# Substitutions in a minibinder against a Flavobacteriaceae STAS/SEC14 domain-containing protein

The starting design was an 83-residue minibinder that laid two helices against a STAS/SEC14 domain-containing protein from Flavobacteriaceae.

Target sequence, possibly a single domain: MEFEKSKYSKILNYYKIEKPFGNFYLCEHFFIAELSEGIHFDWKMIENVSVDLIDYYGNKTSLGYISNRINSYSIDPHFWNKIDKKYGIFTNSAIVYYNEMMYMNATLEKQFSNINIKRCISLEEAINWVLEKETNK

Starting binder: MSILEELKAIYYYLEDKLRRMPGGIPGAKFLDVEDKKLVKGAYFVLSAIVNGLKYMLKEGFFPSEEEVKELIEKVEKLMEEIR

Backbone model:
Amino acid sequence: MEFEKSKYSKILNYYKIEKPFGNFYLCEHFFIAELSEGIHFDWKMIENVSVDLIDYYGNKTSLGYISNRINSYSIDPHFWNKIDKKYGIFTNSAIVYYNEMMYMNATLEKQFSNINIKRCISLEEAINWVLEKETNK
Amino acid sequence: MSILEELKAIYYYLEDKLRRMPGGIPGAKFLDVEDKKLVKGAYFVLSAIVNGLKYMLKEGFFPSEEEVKELIEKVEKLMEEIR
Repeated sequence: MEFEKSKYSKILNYYKIEKPFGNFYLCEHFFIAELSEGIHFDWKMIENVSVDLIDYYGNKTSLGYISNRINSYSIDPHFWNKIDKKYGIFTNSAIVYYNEMMYMNATLEKQFSNINIKRCISLEEAINWVLEKETNK
Repeated sequence: MSILEELKAIYYYLEDKLRRMPGGIPGAKFLDVEDKKLVKGAYFVLSAIVNGLKYMLKEGFFPSEEEVKELIEKVEKLMEEIR
């Protein structure tokens, strides 16, 4: 389900960022990405949105991330570690998937990642996960 | 199971699934909307496998360079067939 059509867009305070490659919803302790159908989410795009994230969150050291995969797109599975190494701000992260192929992609990303990623079937599950206090694993 | 073994397992699962579809791979253009979505989704999974393997080669993080290169060739060939 799209974030803006969910009950959470009416309950949570957020700042919306619109990019040619997708929409981002910046909440207090996490943000949600909904990327456009068919893109290849590359490092230039990641750096582009990272400028806005740093500007909004400042030097926040603990931030949850939700990838709401309402559209199909590609990303190199190793980019999660690259993001974490460069920025070091993510705690719990979630991928919300809606079909078998999205689940397989999320599994690949999890295999190449040291970040604590949960594969979720709903925004509710993902939000609960990213709001949990992290234990060191 | 190693990362390489898991990627192999996913590749063979997708290859078998795609080749068993009605009309095989040449018949992909005659698929209904749901099967076309499945093929498109499989393409993205295969692309992620190739990108992960290429990353392993670049960083030298692999049990066998030859096995990684062989799998890249197989996955890229399948991607071309379903494109």

Binder helix 1 ran along the target's Glu100–Phe112 helix, with Leu7, Ile10 and Leu14 covering its nonpolar side chains. Helix 2 met the same surface through Val45, Ile49 and Met56, and reached the target's Ser72–His78 stretch through Phe44, Asn51 and Tyr55. Every residue mentioned from 72 upward is the target's; lower numbers are the binder's unless marked otherwise.

All structures and outcomes here were computed, and none was measured in a lab.

## 1. E6L/M56V

With E6L/M56V in place, predicted binding stayed about level. Leu6 rested against target Gln111 where glutamate had hydrogen-bonded, and the shorter Val56 still reached Phe112. The starting design was kept.

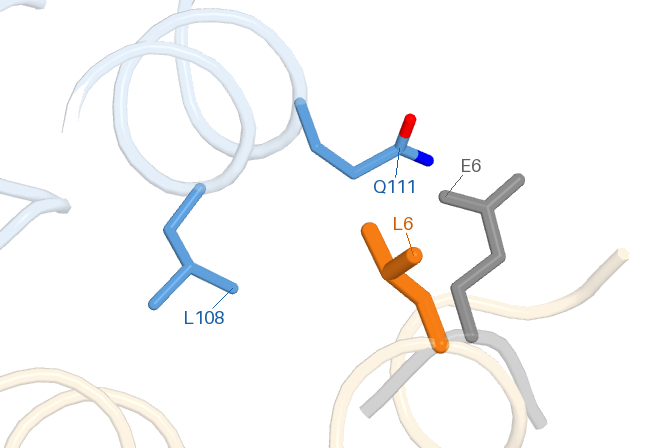
E6L beside target Leu108 and Gln111, with the old side chain gray, the new one orange and target residues blue. These views use one predicted model apiece and draw its polar contacts as dashes; only those that persist from model to model count as bonds in the text.

## 2. I10F/F44Y

The I10F/F44Y mutant was predicted to gain affinity and became the best design so far. Phe10 kept target Met104 and Leu108 and added Thr107, while Tyr44 stayed on Ser72–Ser74. Binder Tyr55 also picked up Phe112. Broader packing may have helped, but neither substitution could be credited separately.

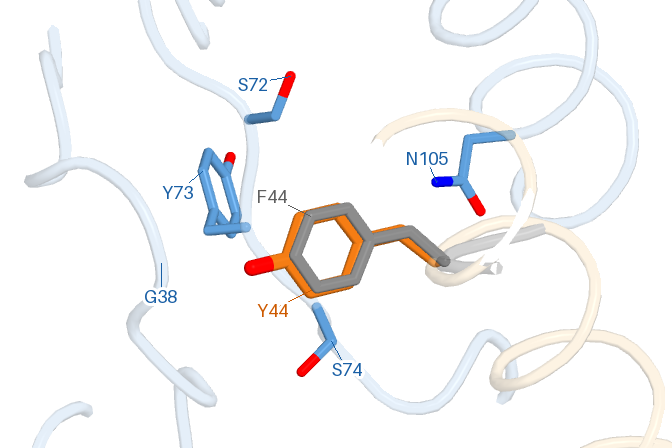
F44Y near target Gly38, Ser72, Tyr73 and Ser74.

## 3. A48Y

Modelled engagement of the target waned with A48Y. Ala48, on helix 2, had only grazed target Ile75, Pro77, Asn105 and Leu108. Tyrosine filled that space and hydrogen-bonded to Glu109, but binder Tyr55 and Met56 came off Phe112, as though the ring had wedged the helix away. Alanine stayed.

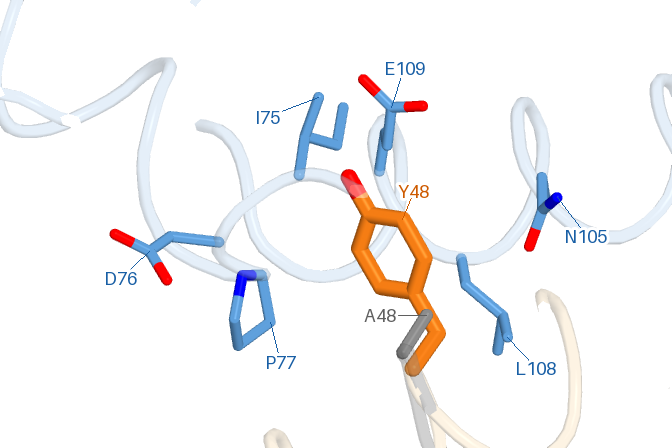
A48Y among target Ile75, Pro77, Asn105 and Glu109.

## 4. G41D/S47T

With G41D/S47T, predicted binding rose, and both were carried forward. Where glycine had merely brushed target Met101, Asp41 lay against it and hydrogen-bonded to Ser72 and Asn99, good donors for a carboxylate. Thr47 only skimmed Ser74, as serine had, so Asp41 seemed the likelier contributor, though it was not tested alone.

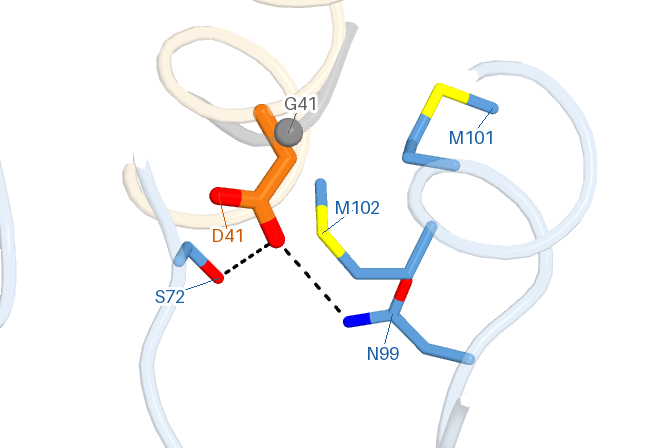
G41D beside target Ser72, Asn99 and Met101.

## 5. F10H/G52F

The F10H/G52F mutant was predicted to lose a great deal of affinity and was dropped. His10 let go of target Thr107. Phe52 pressed against Pro77, His78 and Phe112, while binder Tyr55 and Met56 lost Phe112. A ring replacing glycine may have crowded out its neighbors.

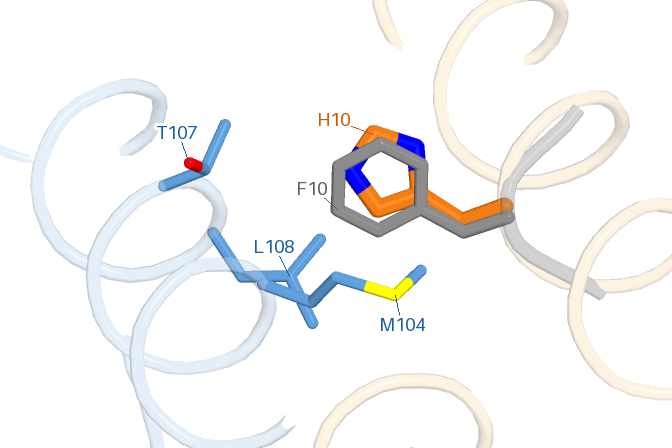
F10H against target Met104, Thr107 and Leu108.

## 6. A48Q

Modelled engagement intensified with A48Q, making this the best design so far. Gln48 hydrogen-bonded to the backbone of target Ile75 and Asn105 and to the side chains of Asn105 and Glu109. A slim, flexible amide that both donates and accepts hydrogen bonds apparently suited this gap between loop and helix.

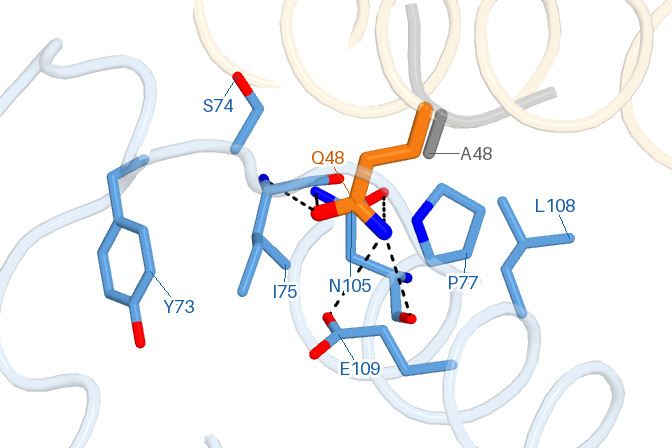
A48Q among target Ser74, Ile75, Asn105 and Glu109.

## 7. Q48Y/G52V

With Q48Y/G52V, predicted binding fell steeply, and neither was kept. Tyr48 occupied the gap without any of glutamine's hydrogen bonds, and Val52 added bulk against target Pro77 and Phe112. Tyrosine had already fared worse than alanine, so valine's share was unclear.

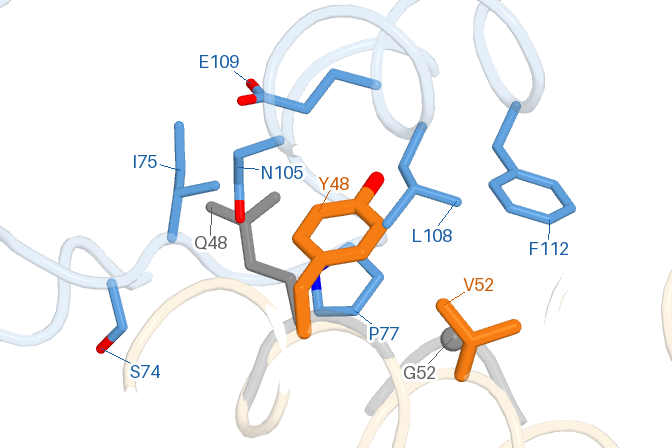
Q48Y/G52V near target Ile75, Pro77, Asn105, Glu109 and Phe112.

## 8. D41E/Q48A

The D41E/Q48A mutant lost predicted affinity and was set aside. Glu41 preserved the hydrogen bonds to target Ser72 and Asn99, whereas Ala48 could make none of glutamine's. That pointed to position 48 as the probable cause.

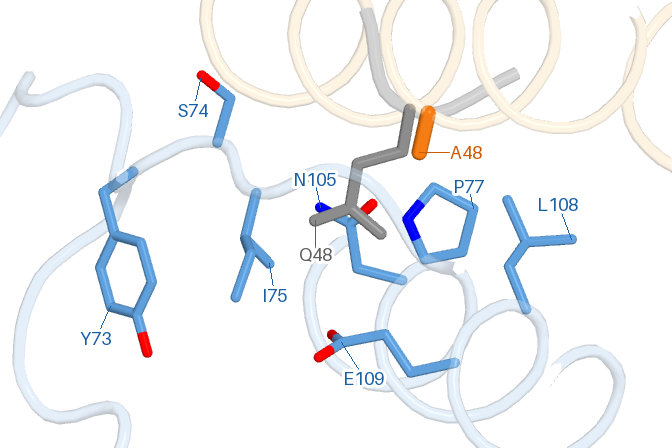
Q48A among target Ile75, Asn105 and Glu109.

## 9. E6Y/L7I

Computed engagement waned with E6Y/L7I, so neither was kept. Tyr6 hydrogen-bonded to the backbone of target Met104, and Ile7 added Leu108. Farther along helix 1, however, Phe10 lost Thr107, Leu14 lost Met104, and Lys17 lost its salt bridge to Glu100. Accommodating the ring may have shifted the helix.

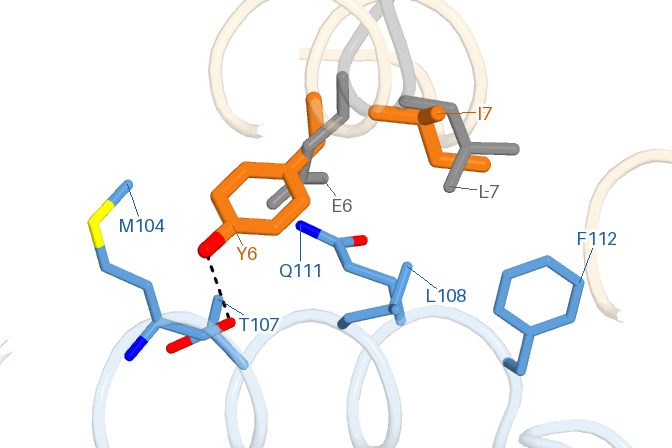
E6Y/L7I along target Met104, Thr107, Leu108, Gln111 and Phe112.

## 10. Y13M/Y55I

With Y13M/Y55I, predicted binding fell sharply, and both tyrosines stayed. Lacking a hydroxyl, Met13 gave up the hydrogen bond to target Glu100, and it also left Met104. Ile55 still touched His78 and Phe112, but binder Ile3 and Leu7 slipped off Phe112. Either missing ring could have been responsible.

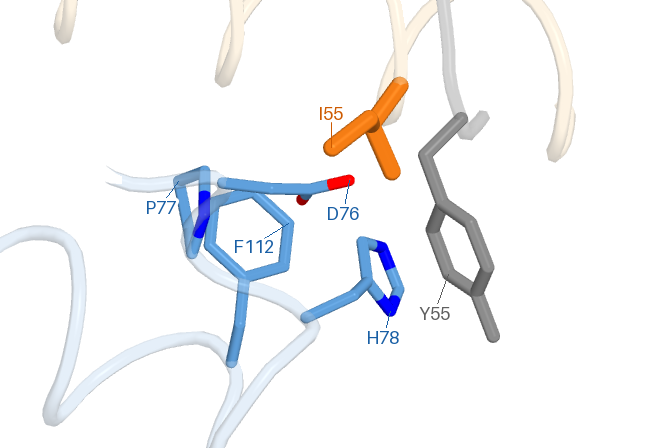
Y55I beside target His78 and Phe112.

## 11. M21L/Q48A

The M21L/Q48A mutant was predicted to lose affinity and was discarded. Position 21, in a binder loop, made no lasting target contact with either side chain. Ala48 again removed the hydrogen bonds to Ile75, Asn105 and Glu109, which likely explained the loss.

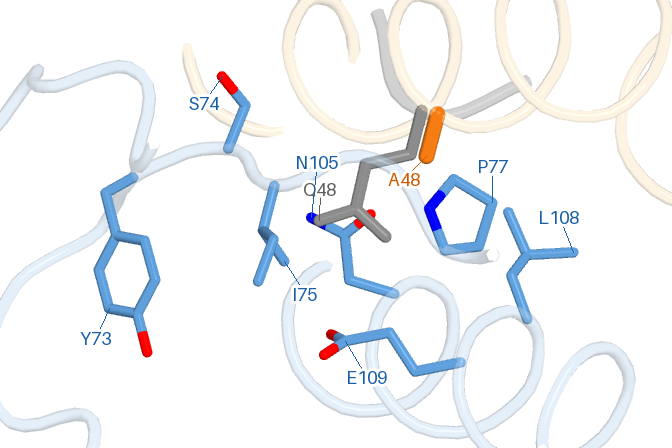
Q48A near target Ser74, Ile75, Asn105 and Glu109.

## 12. Y44F/Y55T

Modelled engagement waned greatly with Y44F/Y55T, and the pair was dropped. Phe44 remained on the target's loops, but the small Thr55 no longer reached Phe112. Binder Asn51 also lost its hydrogen bond to Asp76, and Gln48 its bond to the Asn105 backbone. Tyr55 may have been steadying helix 2.

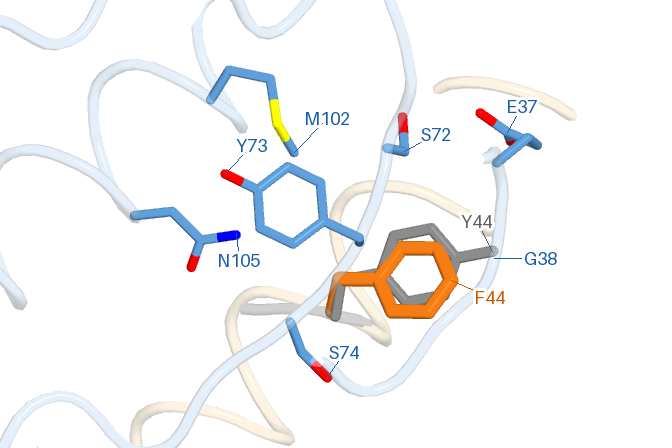
Y44F near target Gly38, Ser72, Tyr73, Ser74 and Met102.

## 13. D41N/Q48H

With D41N/Q48H, predicted binding fell far below the best design so far. Asn41 held target Ser72 but not Asn99. His48 hydrogen-bonded to Ile75 and Glu109 but not Asn105. The lost charge at 41 or the stiffer ring at 48 may have mattered, and neither was adopted.

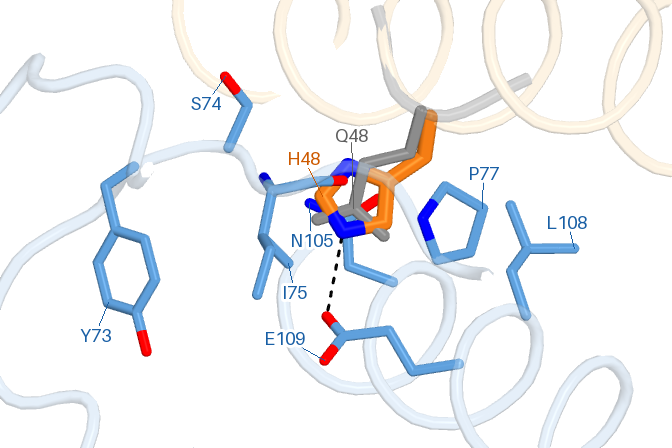
Q48H among target Ile75, Asn105 and Glu109.

## 14. F10Q

The F10Q mutant was predicted to keep roughly the same affinity. Gln10 traded packing against target Thr107 and Leu108 for a hydrogen bond to the Met104 backbone. Binder Glu6 and Leu7 took over the vacated contacts, perhaps compensating. Phe10 stayed.

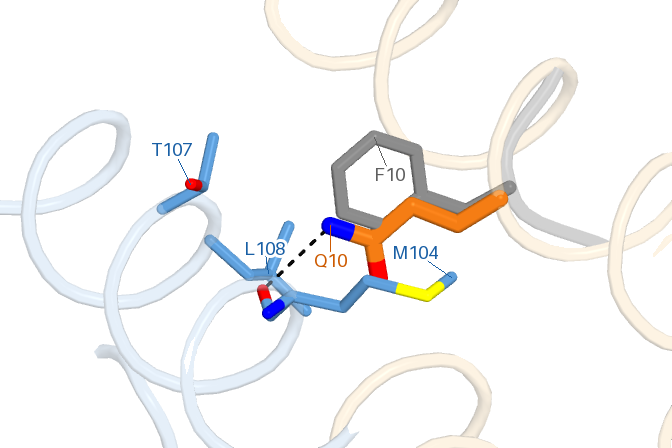
F10Q against target Met104, Thr107 and Leu108.

## 15. E6P

Computed engagement persisted essentially unchanged with E6P. Proline leaned on target Gln111 as glutamate had. It usually disrupts helices, but may have been tolerated this near the start of helix 1. Glu6 was retained.

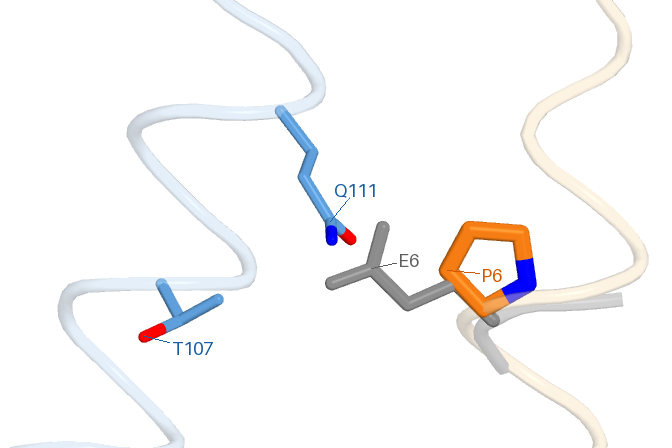
E6P beside target Thr107 and Gln111.

## 16. L7I/Y44S

With L7I/Y44S, predicted binding stayed about level, and neither was carried forward. Ile7 still met target Phe112. Ser44 gave up the ring's packing but hydrogen-bonded to Asn105 and the Tyr73 backbone, while binder Lys37 gained a salt bridge to target Glu37. These polar contacts plausibly offset the loss.

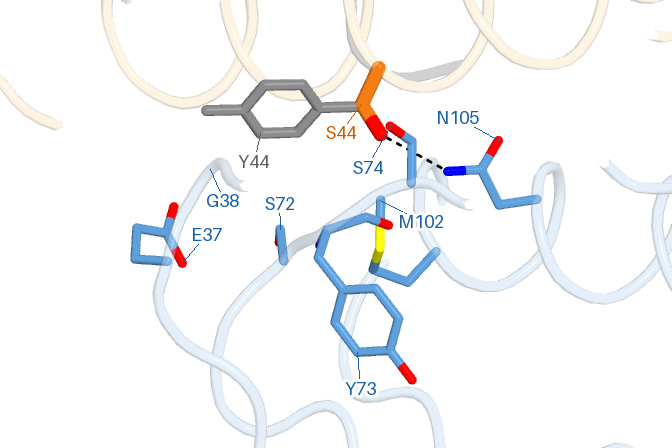
Y44S near target Glu37, Tyr73 and Asn105.

## 17. V45Y

The V45Y mutant suffered a large loss of predicted affinity, so valine stayed. Val45 had nestled against target Met101, Met104 and Asn105. Tyrosine lost Met104, as did binder Leu14, and Asp41 lost its hydrogen bond to Asn99. The ring was probably too large for this central spot.

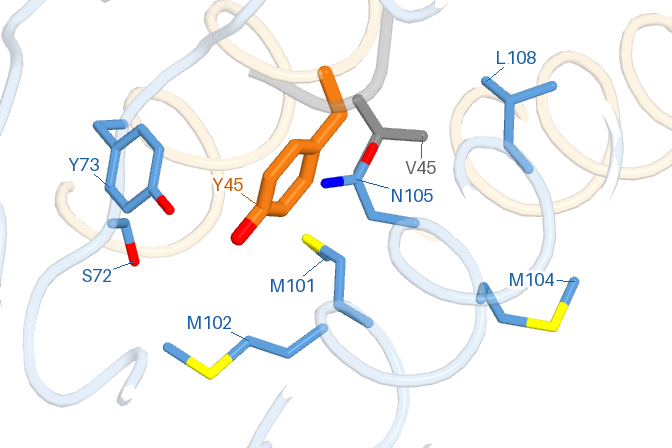
V45Y among target Met101, Met104 and Asn105.

## What the predictions favored

The best design overall was mutant 6, carrying I10F/G41D/F44Y/S47T/A48Q. It was predicted to bind far better than the start, with a confidently modelled interface.

Final binder: MSILEELKAFYYYLEDKLRRMPGGIPGAKFLDVEDKKLVKDAYYVLTQIVNGLKYMLKEGFFPSEEEVKELIEKVEKLMEEIR

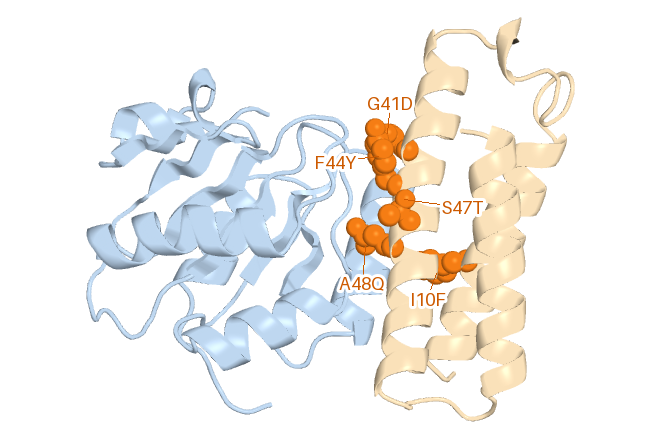
The final complex, with the target pale blue, the binder pale orange and side chains that differ from the start as orange spheres.

The predictions most clearly favored glutamine at binder position 48, bridging target Ile75, Asn105 and Glu109, and a compact nonpolar residue at 45. Paired substitutions suggested a carboxylate at 41 facing Ser72 and Asn99, tyrosine at 13 against Glu100 and Met104, and tyrosine at 55 against His78 and Phe112. Positions 10 and 44 accepted either aromatic packing or suitable hydrogen bonds, and position 6 tolerated leucine or proline.

The main thing to avoid was excess bulk: tyrosine at 45 or 48 and, less certainly, tyrosine at 6 or larger residues in place of Gly52. Big side chains often made new contacts while their neighbors lost established ones.